The target is a head-tail adaptor protein from an unclassified Aureimonas, possibly a single domain of it.

Target sequence: MSLIASKLVHRITIERANQTADRYGAMIETWAPLASVRAEIVEERHQRENEDEREIDASNIVLRARRLPGLSLSDRVTLAGQTFAIVSFAPTEDRRGVEITCEVRA

Starting minibinder sequence: SIEDEILDILFEFTEENREKMEENGNPEIQLAFATLAEDFLEELDTEKFEKKFEELVNKKIKDPKAREEIIRKFKEKMREIKKILQ

A model of the two together, with the target as the first chain:
Amino acid sequence: MSLIASKLVHRITIERANQTADRYGAMIETWAPLASVRAEIVEERHQRENEDEREIDASNIVLRARRLPGLSLSDRVTLAGQTFAIVSFAPTEDRRGVEITCEVRA
Amino acid sequence: SIEDEILDILFEFTEENREKMEENGNPEIQLAFATLAEDFLEELDTEKFEKKFEELVNKKIKDPKAREEIIRKFKEKMREIKKILQ
Repeated sequence: MSLIASKLVHRITIERANQTADRYGAMIETWAPLASVRAEIVEERHQRENEDEREIDASNIVLRARRLPGLSLSDRVTLAGQTFAIVSFAPTEDRRGVEITCEVRA
Repeated sequence: SIEDEILDILFEFTEENREKMEENGNPEIQLAFATLAEDFLEELDTEKFEKKFEELVNKKIKDPKAREEIIRKFKEKMREIKKILQ
């Protein structure tokens, strides 16, 4: 799997959480953008997790982007207004990029 | 490709300076650099890229000596990139 620049047509944002105190001393979590880059959507899946009449809709996507040194599993990805948790990431075969496996819960 | 050559040079720069950037500044600087590099590859405007990088370094790296060295090394790599773009 190699990185193809012409397929990098989606803009994504990498975000990282910070812990801050509000004016009353309670700790709150805030998310700040760290990077904004182009990516390819390599794969999208809707998974139905059970076979009874109740459905749990979970979406997995695989993104491919240029190298992102300093990416953490605790970071999140925003794409087209949708926020995804990072499940894993690994270098592409040519090592010029990264594949990021993400999931969202509906 | 020319884009691959440029990316190799920028990657070399980040690896050569990773520890200094992390020790003297915000470890998130490499992710911020990815945004600047992405914008540069789209626009190929070396002056804008250099200006944005200097702004990033001045904002994120506290030690003036570290700032100066990192900017100097970045400009050395930009001279290589400018030759490729000629």

All structures and binding effects described here are computed estimates that only experiments could confirm.

## Mutant 1: F11D

F11, in the binder's first helix, rests against the target's loop residue R67. Next to the starting design, the F11D mutant is predicted to bind equally well. The aspartate keeps the contact and adds a salt bridge to R67, which may only offset the loss of the aromatic ring. The edit is not kept.

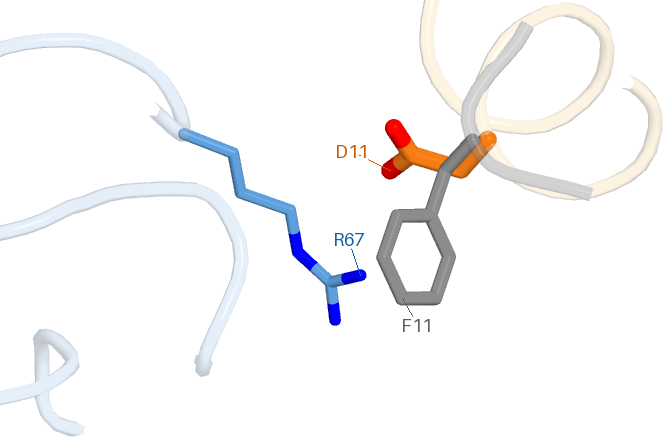
F11D beside R67, with the old side chain in gray, the new one in orange and target residues in blue. The close-ups each come from a single predicted structure, whose polar contacts are dashed; the text goes by what most predictions agree on, which may be fewer bonds.

## Mutant 2: A32M

A32, in the binder's second helix, only grazes L34 on a target strand. A32M leaves the binder with stronger predicted binding. Methionine packs against L34, probably because its longer, flexible side chain reaches nonpolar surface that a methyl group cannot cover. This mutant becomes the current lead.

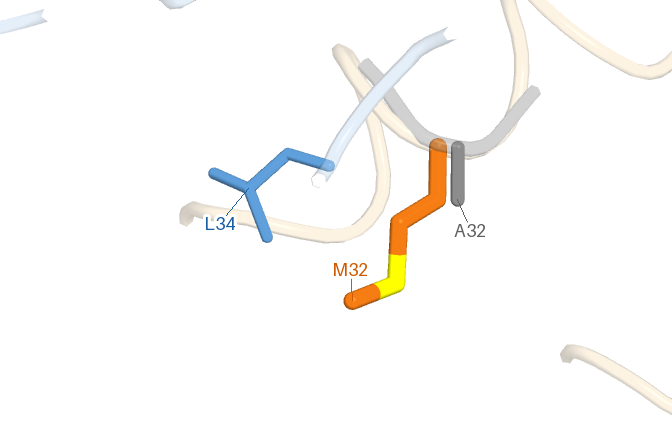
A32M near the target's L34.

## Mutant 3: T35I

The binder is altered by T35I, which replaces a second-helix threonine hydrogen-bonded to the backbone of the target's S36. Its modelled grip is loosened considerably.

Isoleucine packs against the target's A35, but the binder shifts. Its first helix picks up contacts with the target's A5 and R95, while the salt bridge from binder E3 to target R66 and some packing along the strand disappear. Isoleucine is branched like threonine but has no hydroxyl, so the missing hydrogen bond may have held the helix in register. The edit is dropped.

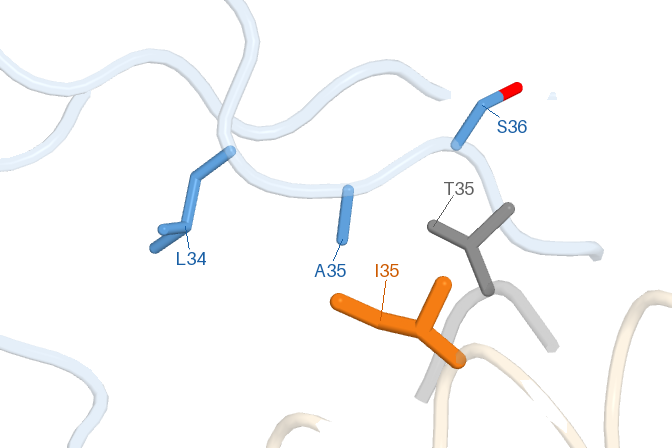
T35I alongside the target's L34, A35 and S36.

## Mutant 4: F11D with M32 present

F11D is now made in the current lead, where the binder's F11 still lies against the target's R67. All told, the mutant is expected to bind no differently. The salt bridge to R67 forms again, while binder L31 loses contact with target A35 and binder E38 loses a hydrogen bond to the backbone of target R38. The lead is unchanged.

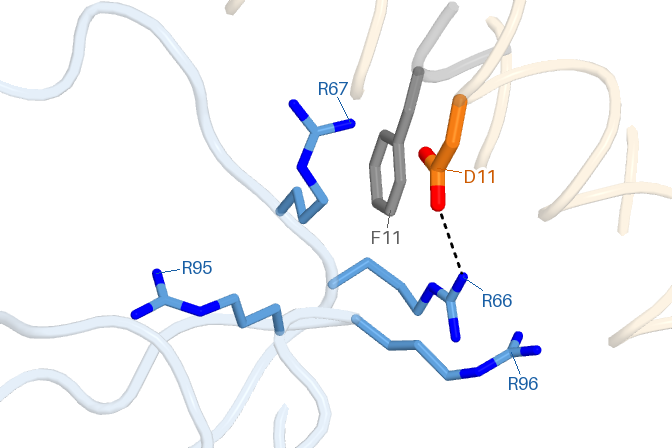
F11D with the target's R66, R67, R95 and R96.

## Mutant 5: D4N

D4, in the binder's first helix, packs against the target's loop residue R96 and forms a salt bridge with it. In the prediction, D4N looks like a better binder than the current lead. Asparagine keeps the packing but gives up the charge pair, so the contacts do not explain the gain. One possibility is that removing a charge eases repulsion within this acidic helix. The edit is carried forward.

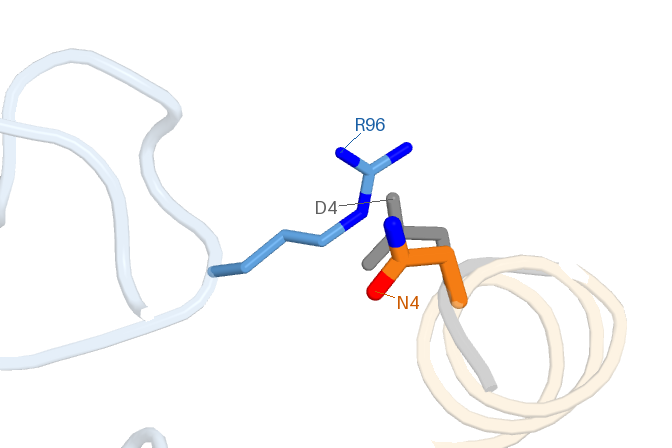
D4N next to the target's R96.

## Mutant 6: F11D with N4 and M32 present

F11D again replaces the binder's ring that lies against the target's R67. The computed interaction is essentially unaffected. Aspartate pairs with R67, and binder E42 gains a salt bridge to target R38. Similar outcomes in three backgrounds suggest that a ring and a carboxylate serve this arginine about equally well. F11 stays.

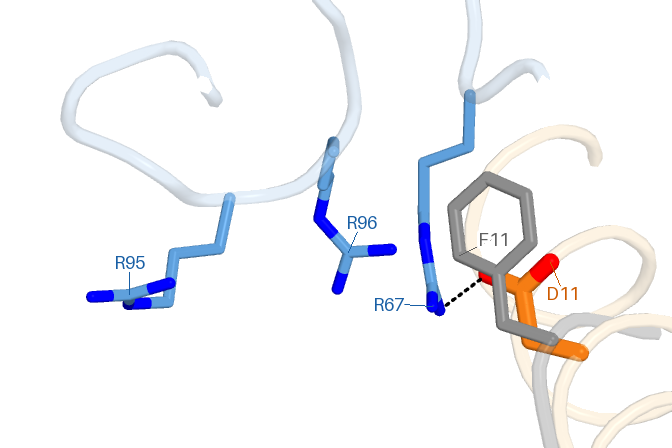
F11D with the target's R67, R95 and R96.

## Mutant 7: L31R

L31, in the binder's second helix, nestles among the target's L34, A35, L68 and L71, and its backbone hydrogen-bonds to that of P69. Next to the current lead, L31R is predicted to bind far worse. No reliable bound arrangement emerges, so new contacts cannot be assigned. A long, charged side chain is probably a poor match for this nonpolar pocket. The edit is discarded.

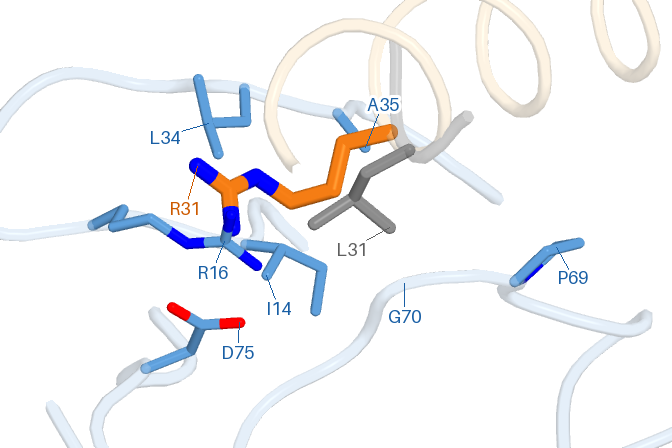
L31R laid onto the earlier design's pose, near the target's I14, L34, A35, P69 and G70.

## Mutant 8: E38D

The binder's second-helix E38 packs against the target's V37 and R38, hydrogen-bonds to the R38 backbone and forms salt bridges with R38 and R66. E38D leaves a design that is expected to bind more strongly.

Aspartate retains the V37 contact, the backbone hydrogen bond and the R66 salt bridge, but loses the packing and charge pairing with R38. The gain therefore does not come from added contacts. The shorter side chain may hold its carboxylate in place with less loss of flexibility. This mutant becomes the current lead.

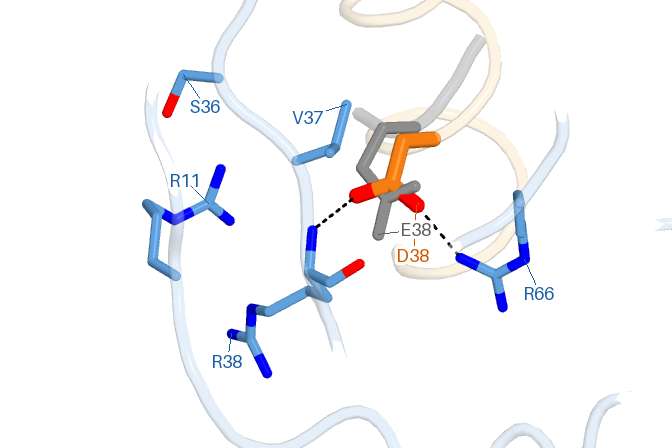
E38D among the target's R11, S36, V37, R38 and R66.

## Mutant 9: P27S and T35F

The binder is altered by P27S and T35F, both in its second helix. P27 lightly brushes the target's R16 and G70, while T35 hydrogen-bonds to the backbone of the target's S36. The predicted grip is greatly weakened, and the model finds no dependable placement for the binder. Losing the hydroxyl is a plausible cause, as with T35I, but the two edits cannot be separated here. Neither is kept.

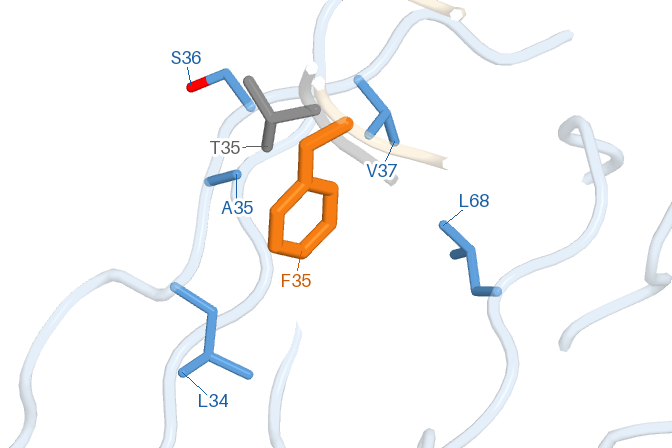
T35F near the target's L34, A35, S36, V37 and L68.

## Mutant 10: Q30L and L41Y

In the binder's second helix, Q30 touches the target's P69 and L41 touches the target's R66. All told, the mutant carrying Q30L and L41Y is predicted to bind more strongly.

L30 covers both P69 and G70. Y41 keeps the R66 contact, reaches the target's L3 and I4, and makes a backbone-to-backbone hydrogen bond with L3. Binder E3 and I6 also pack against L3, while binder D38 exchanges target R66 for target R11 as its salt-bridge partner. Broader nonpolar contact with the loop and the target's N-terminal segment may explain the gain, although neither edit can be credited alone. Both enter the current lead.

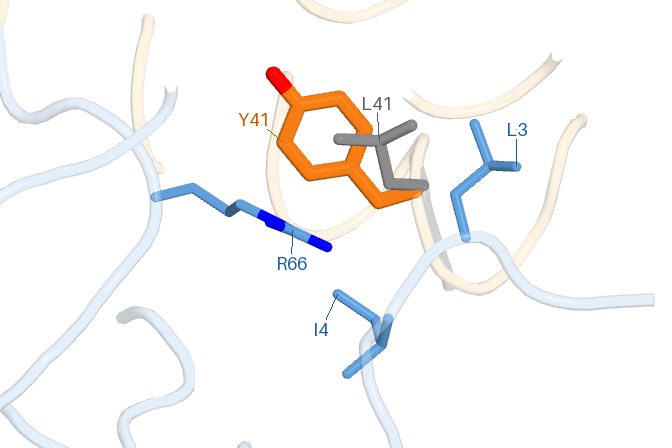
L41Y with the target's L3, I4 and R66.

## Mutant 11: E28I and E42H

These edits lie toward opposite ends of the binder's second helix. E28 touches the target's L34, while E42 packs against the target's I4 and R38 and forms a salt bridge with R38. As modelled, the E28I and E42H mutant looks like a worse binder than the current lead.

I28 adds contact with the target's R16, but H42 retains only the packing against R38. Binder E3 and I6 lose target L3, and binder D38 switches from target R11 back to R66. Removing acids from a binder facing so many arginines may be costly, though the share of each edit is unknown. Both are dropped.

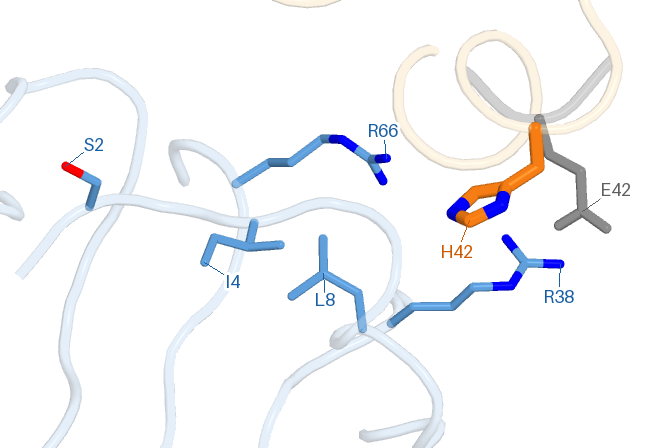
E42H near the target's S2, I4, R38 and R66.

## Mutant 12: L31Y

In the current lead, the binder's L31 contacts the target's I14, L34, A35, L68, G70 and L71, with a backbone hydrogen bond to P69. With L31Y, the predicted interaction suffers badly.

Tyrosine hydrogen-bonds to the target's R16, D75 and G70 backbone, yet loses the L68 contact and the bond to P69. Binder E28 also loses target L34. The new polar contacts apparently cannot compensate for a poorer fit in a pocket suited to leucine. L31 stays.

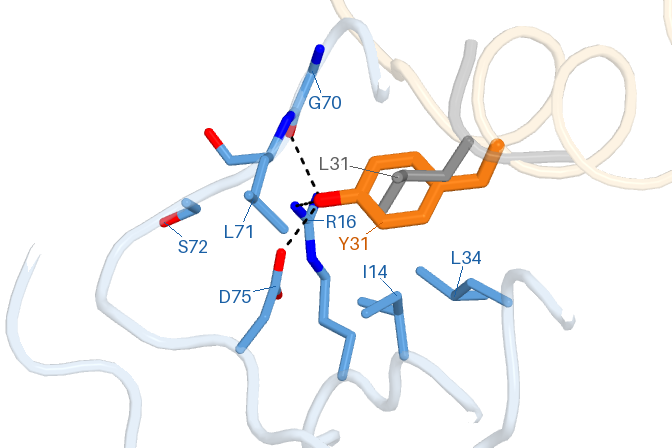
L31Y among the target's I14, R16, L34, G70, L71 and D75.

## Mutant 13: N4W and Y41L

The binder's N4 touches the target's R96, while its Y41 engages the target's L3, I4 and R66. Next to the current lead, the N4W and Y41L mutant is expected to bind much more weakly.

W4 touches both R96 and L3, but L41 keeps only R66. Binder E3 and I6 also lose L3, and binder D38 returns to R66. Weaker contact with the target's N-terminal segment is a plausible cause, though the bulky tryptophan could also contribute. Neither edit is retained.

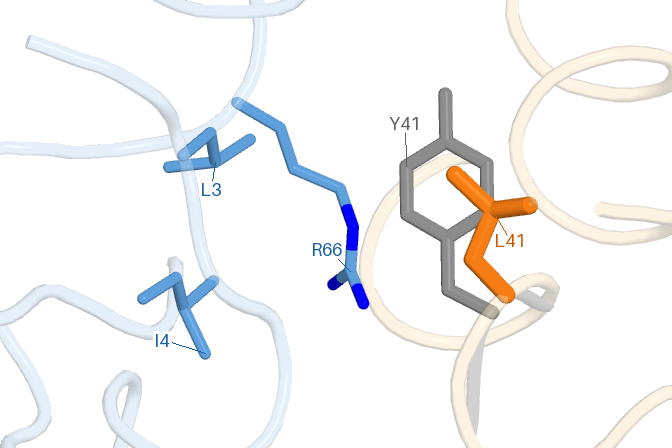
Y41L beside the target's L3, I4 and R66.

## Mutant 14: N4D

N4D restores the original aspartate where the binder's N4 packs against the target's R96. The edit leaves the binder with weaker predicted binding. The salt bridge to R96 returns, but binder E3 and I6 lose target L3, and binder D38 trades target R11 for R66. Together with mutant 5, this shows that the predictions prefer asparagine in two backgrounds, despite the available charge pair. N4 stays.

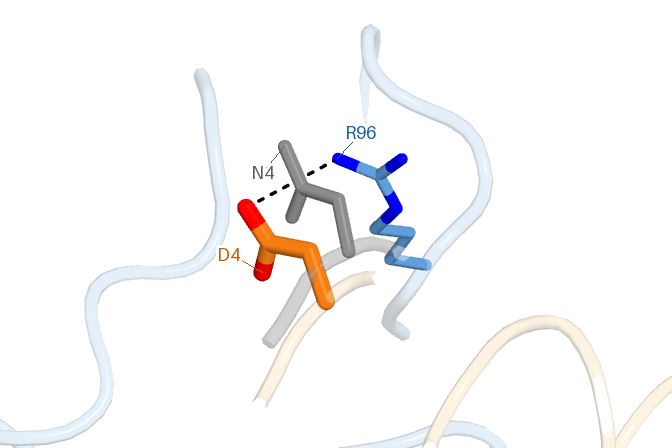
N4D next to the target's R96.

## Mutant 15: E28K

The binder is altered by E28K, reversing the charge of a residue that rests on the target's L34. Its computed grip is loosened sharply.

Lysine keeps the L34 contact and hydrogen-bonds to the target's N18. Farther away, target L3 loses its packing with binder E3 and I6 and its backbone bond to binder Y41. Repulsion from the target's nearby R16 may contribute, consistent with the decline when mutant 11 removed this acid. The edit is rejected.

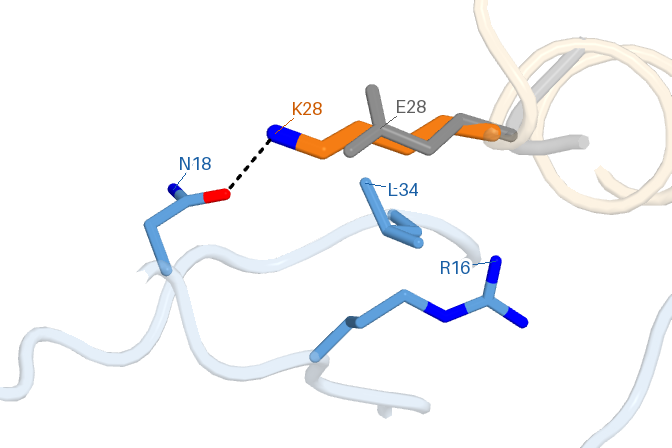
E28K near the target's R16, N18 and L34.

## Mutant 16: L31T

L31T puts a smaller, polar residue where the binder's leucine fills the pocket lined by the target's I14, L34, A35, L68 and L71. All told, the mutant is predicted to bind far more weakly, and no trustworthy bound structure is obtained. Threonine probably leaves the pocket underfilled. Alongside the arginine and tyrosine results, this suggests that both size and nonpolar character matter. The edit is not kept.

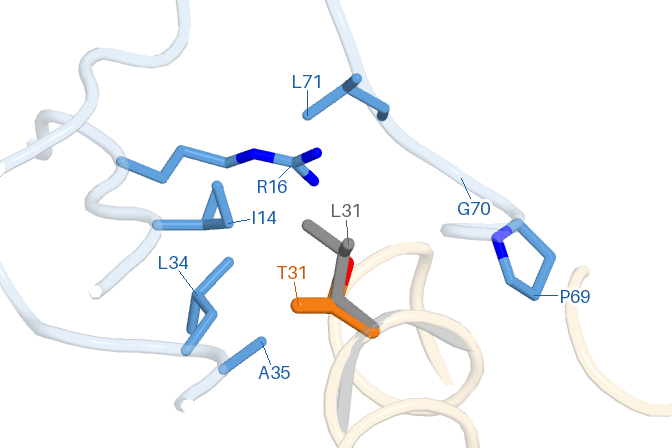
L31T laid onto the earlier design's pose, near the target's I14, L34, A35, P69 and L71.

## The resulting design

The best design overall is mutant 10, which carries D4N, Q30L, A32M, E38D and L41Y. It is predicted to bind far better than the starting design, and its interface is modelled with confidence.

Final sequence: SIENEILDILFEFTEENREKMEENGNPEILLMFATLADDFYEELDTEKFEKKFEELVNKKIKDPKAREEIIRKFKEKMREIKKILQ

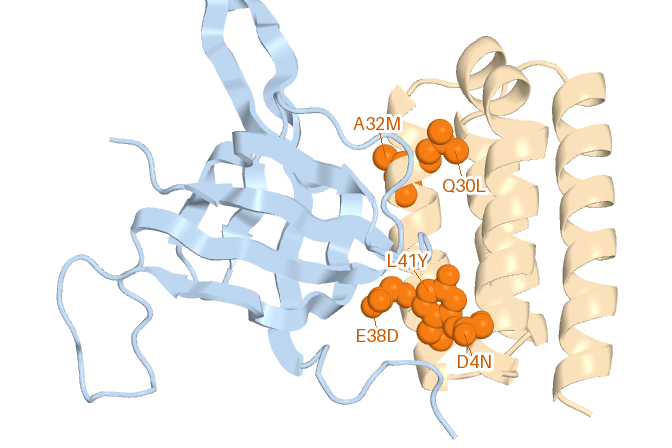
The whole final complex, with the target in pale blue, the binder in pale orange and side chains that differ from the start as orange spheres.

## What the target wants

The predictions favor a second helix anchored by leucine at binder position 31, in the target's nonpolar pocket, and threonine at 35, bonded to the target's S36 backbone. Methionine is preferred to alanine at binder position 32. Leucine at 30 and tyrosine at 41 are favored as a pair, extending contact to the target's P69 and G70 on one side and L3 and I4 on the other.

Charge needs selective placement. The predictions favor aspartate over glutamate at binder position 38 and support keeping glutamates at 28 and 42, although the evidence for 42 comes from a paired edit. In the first helix, binder E3 and D8 pair with the target's R66 and R96, but position 4 does better with neutral asparagine, and position 11 accepts either phenylalanine or aspartate.

The predictions disfavor arginine, tyrosine or threonine at binder position 31, loss of the hydroxyl at 35 and a positive charge at 28. An extra salt bridge or hydrogen bond is not enough on its own to improve predicted binding to this target.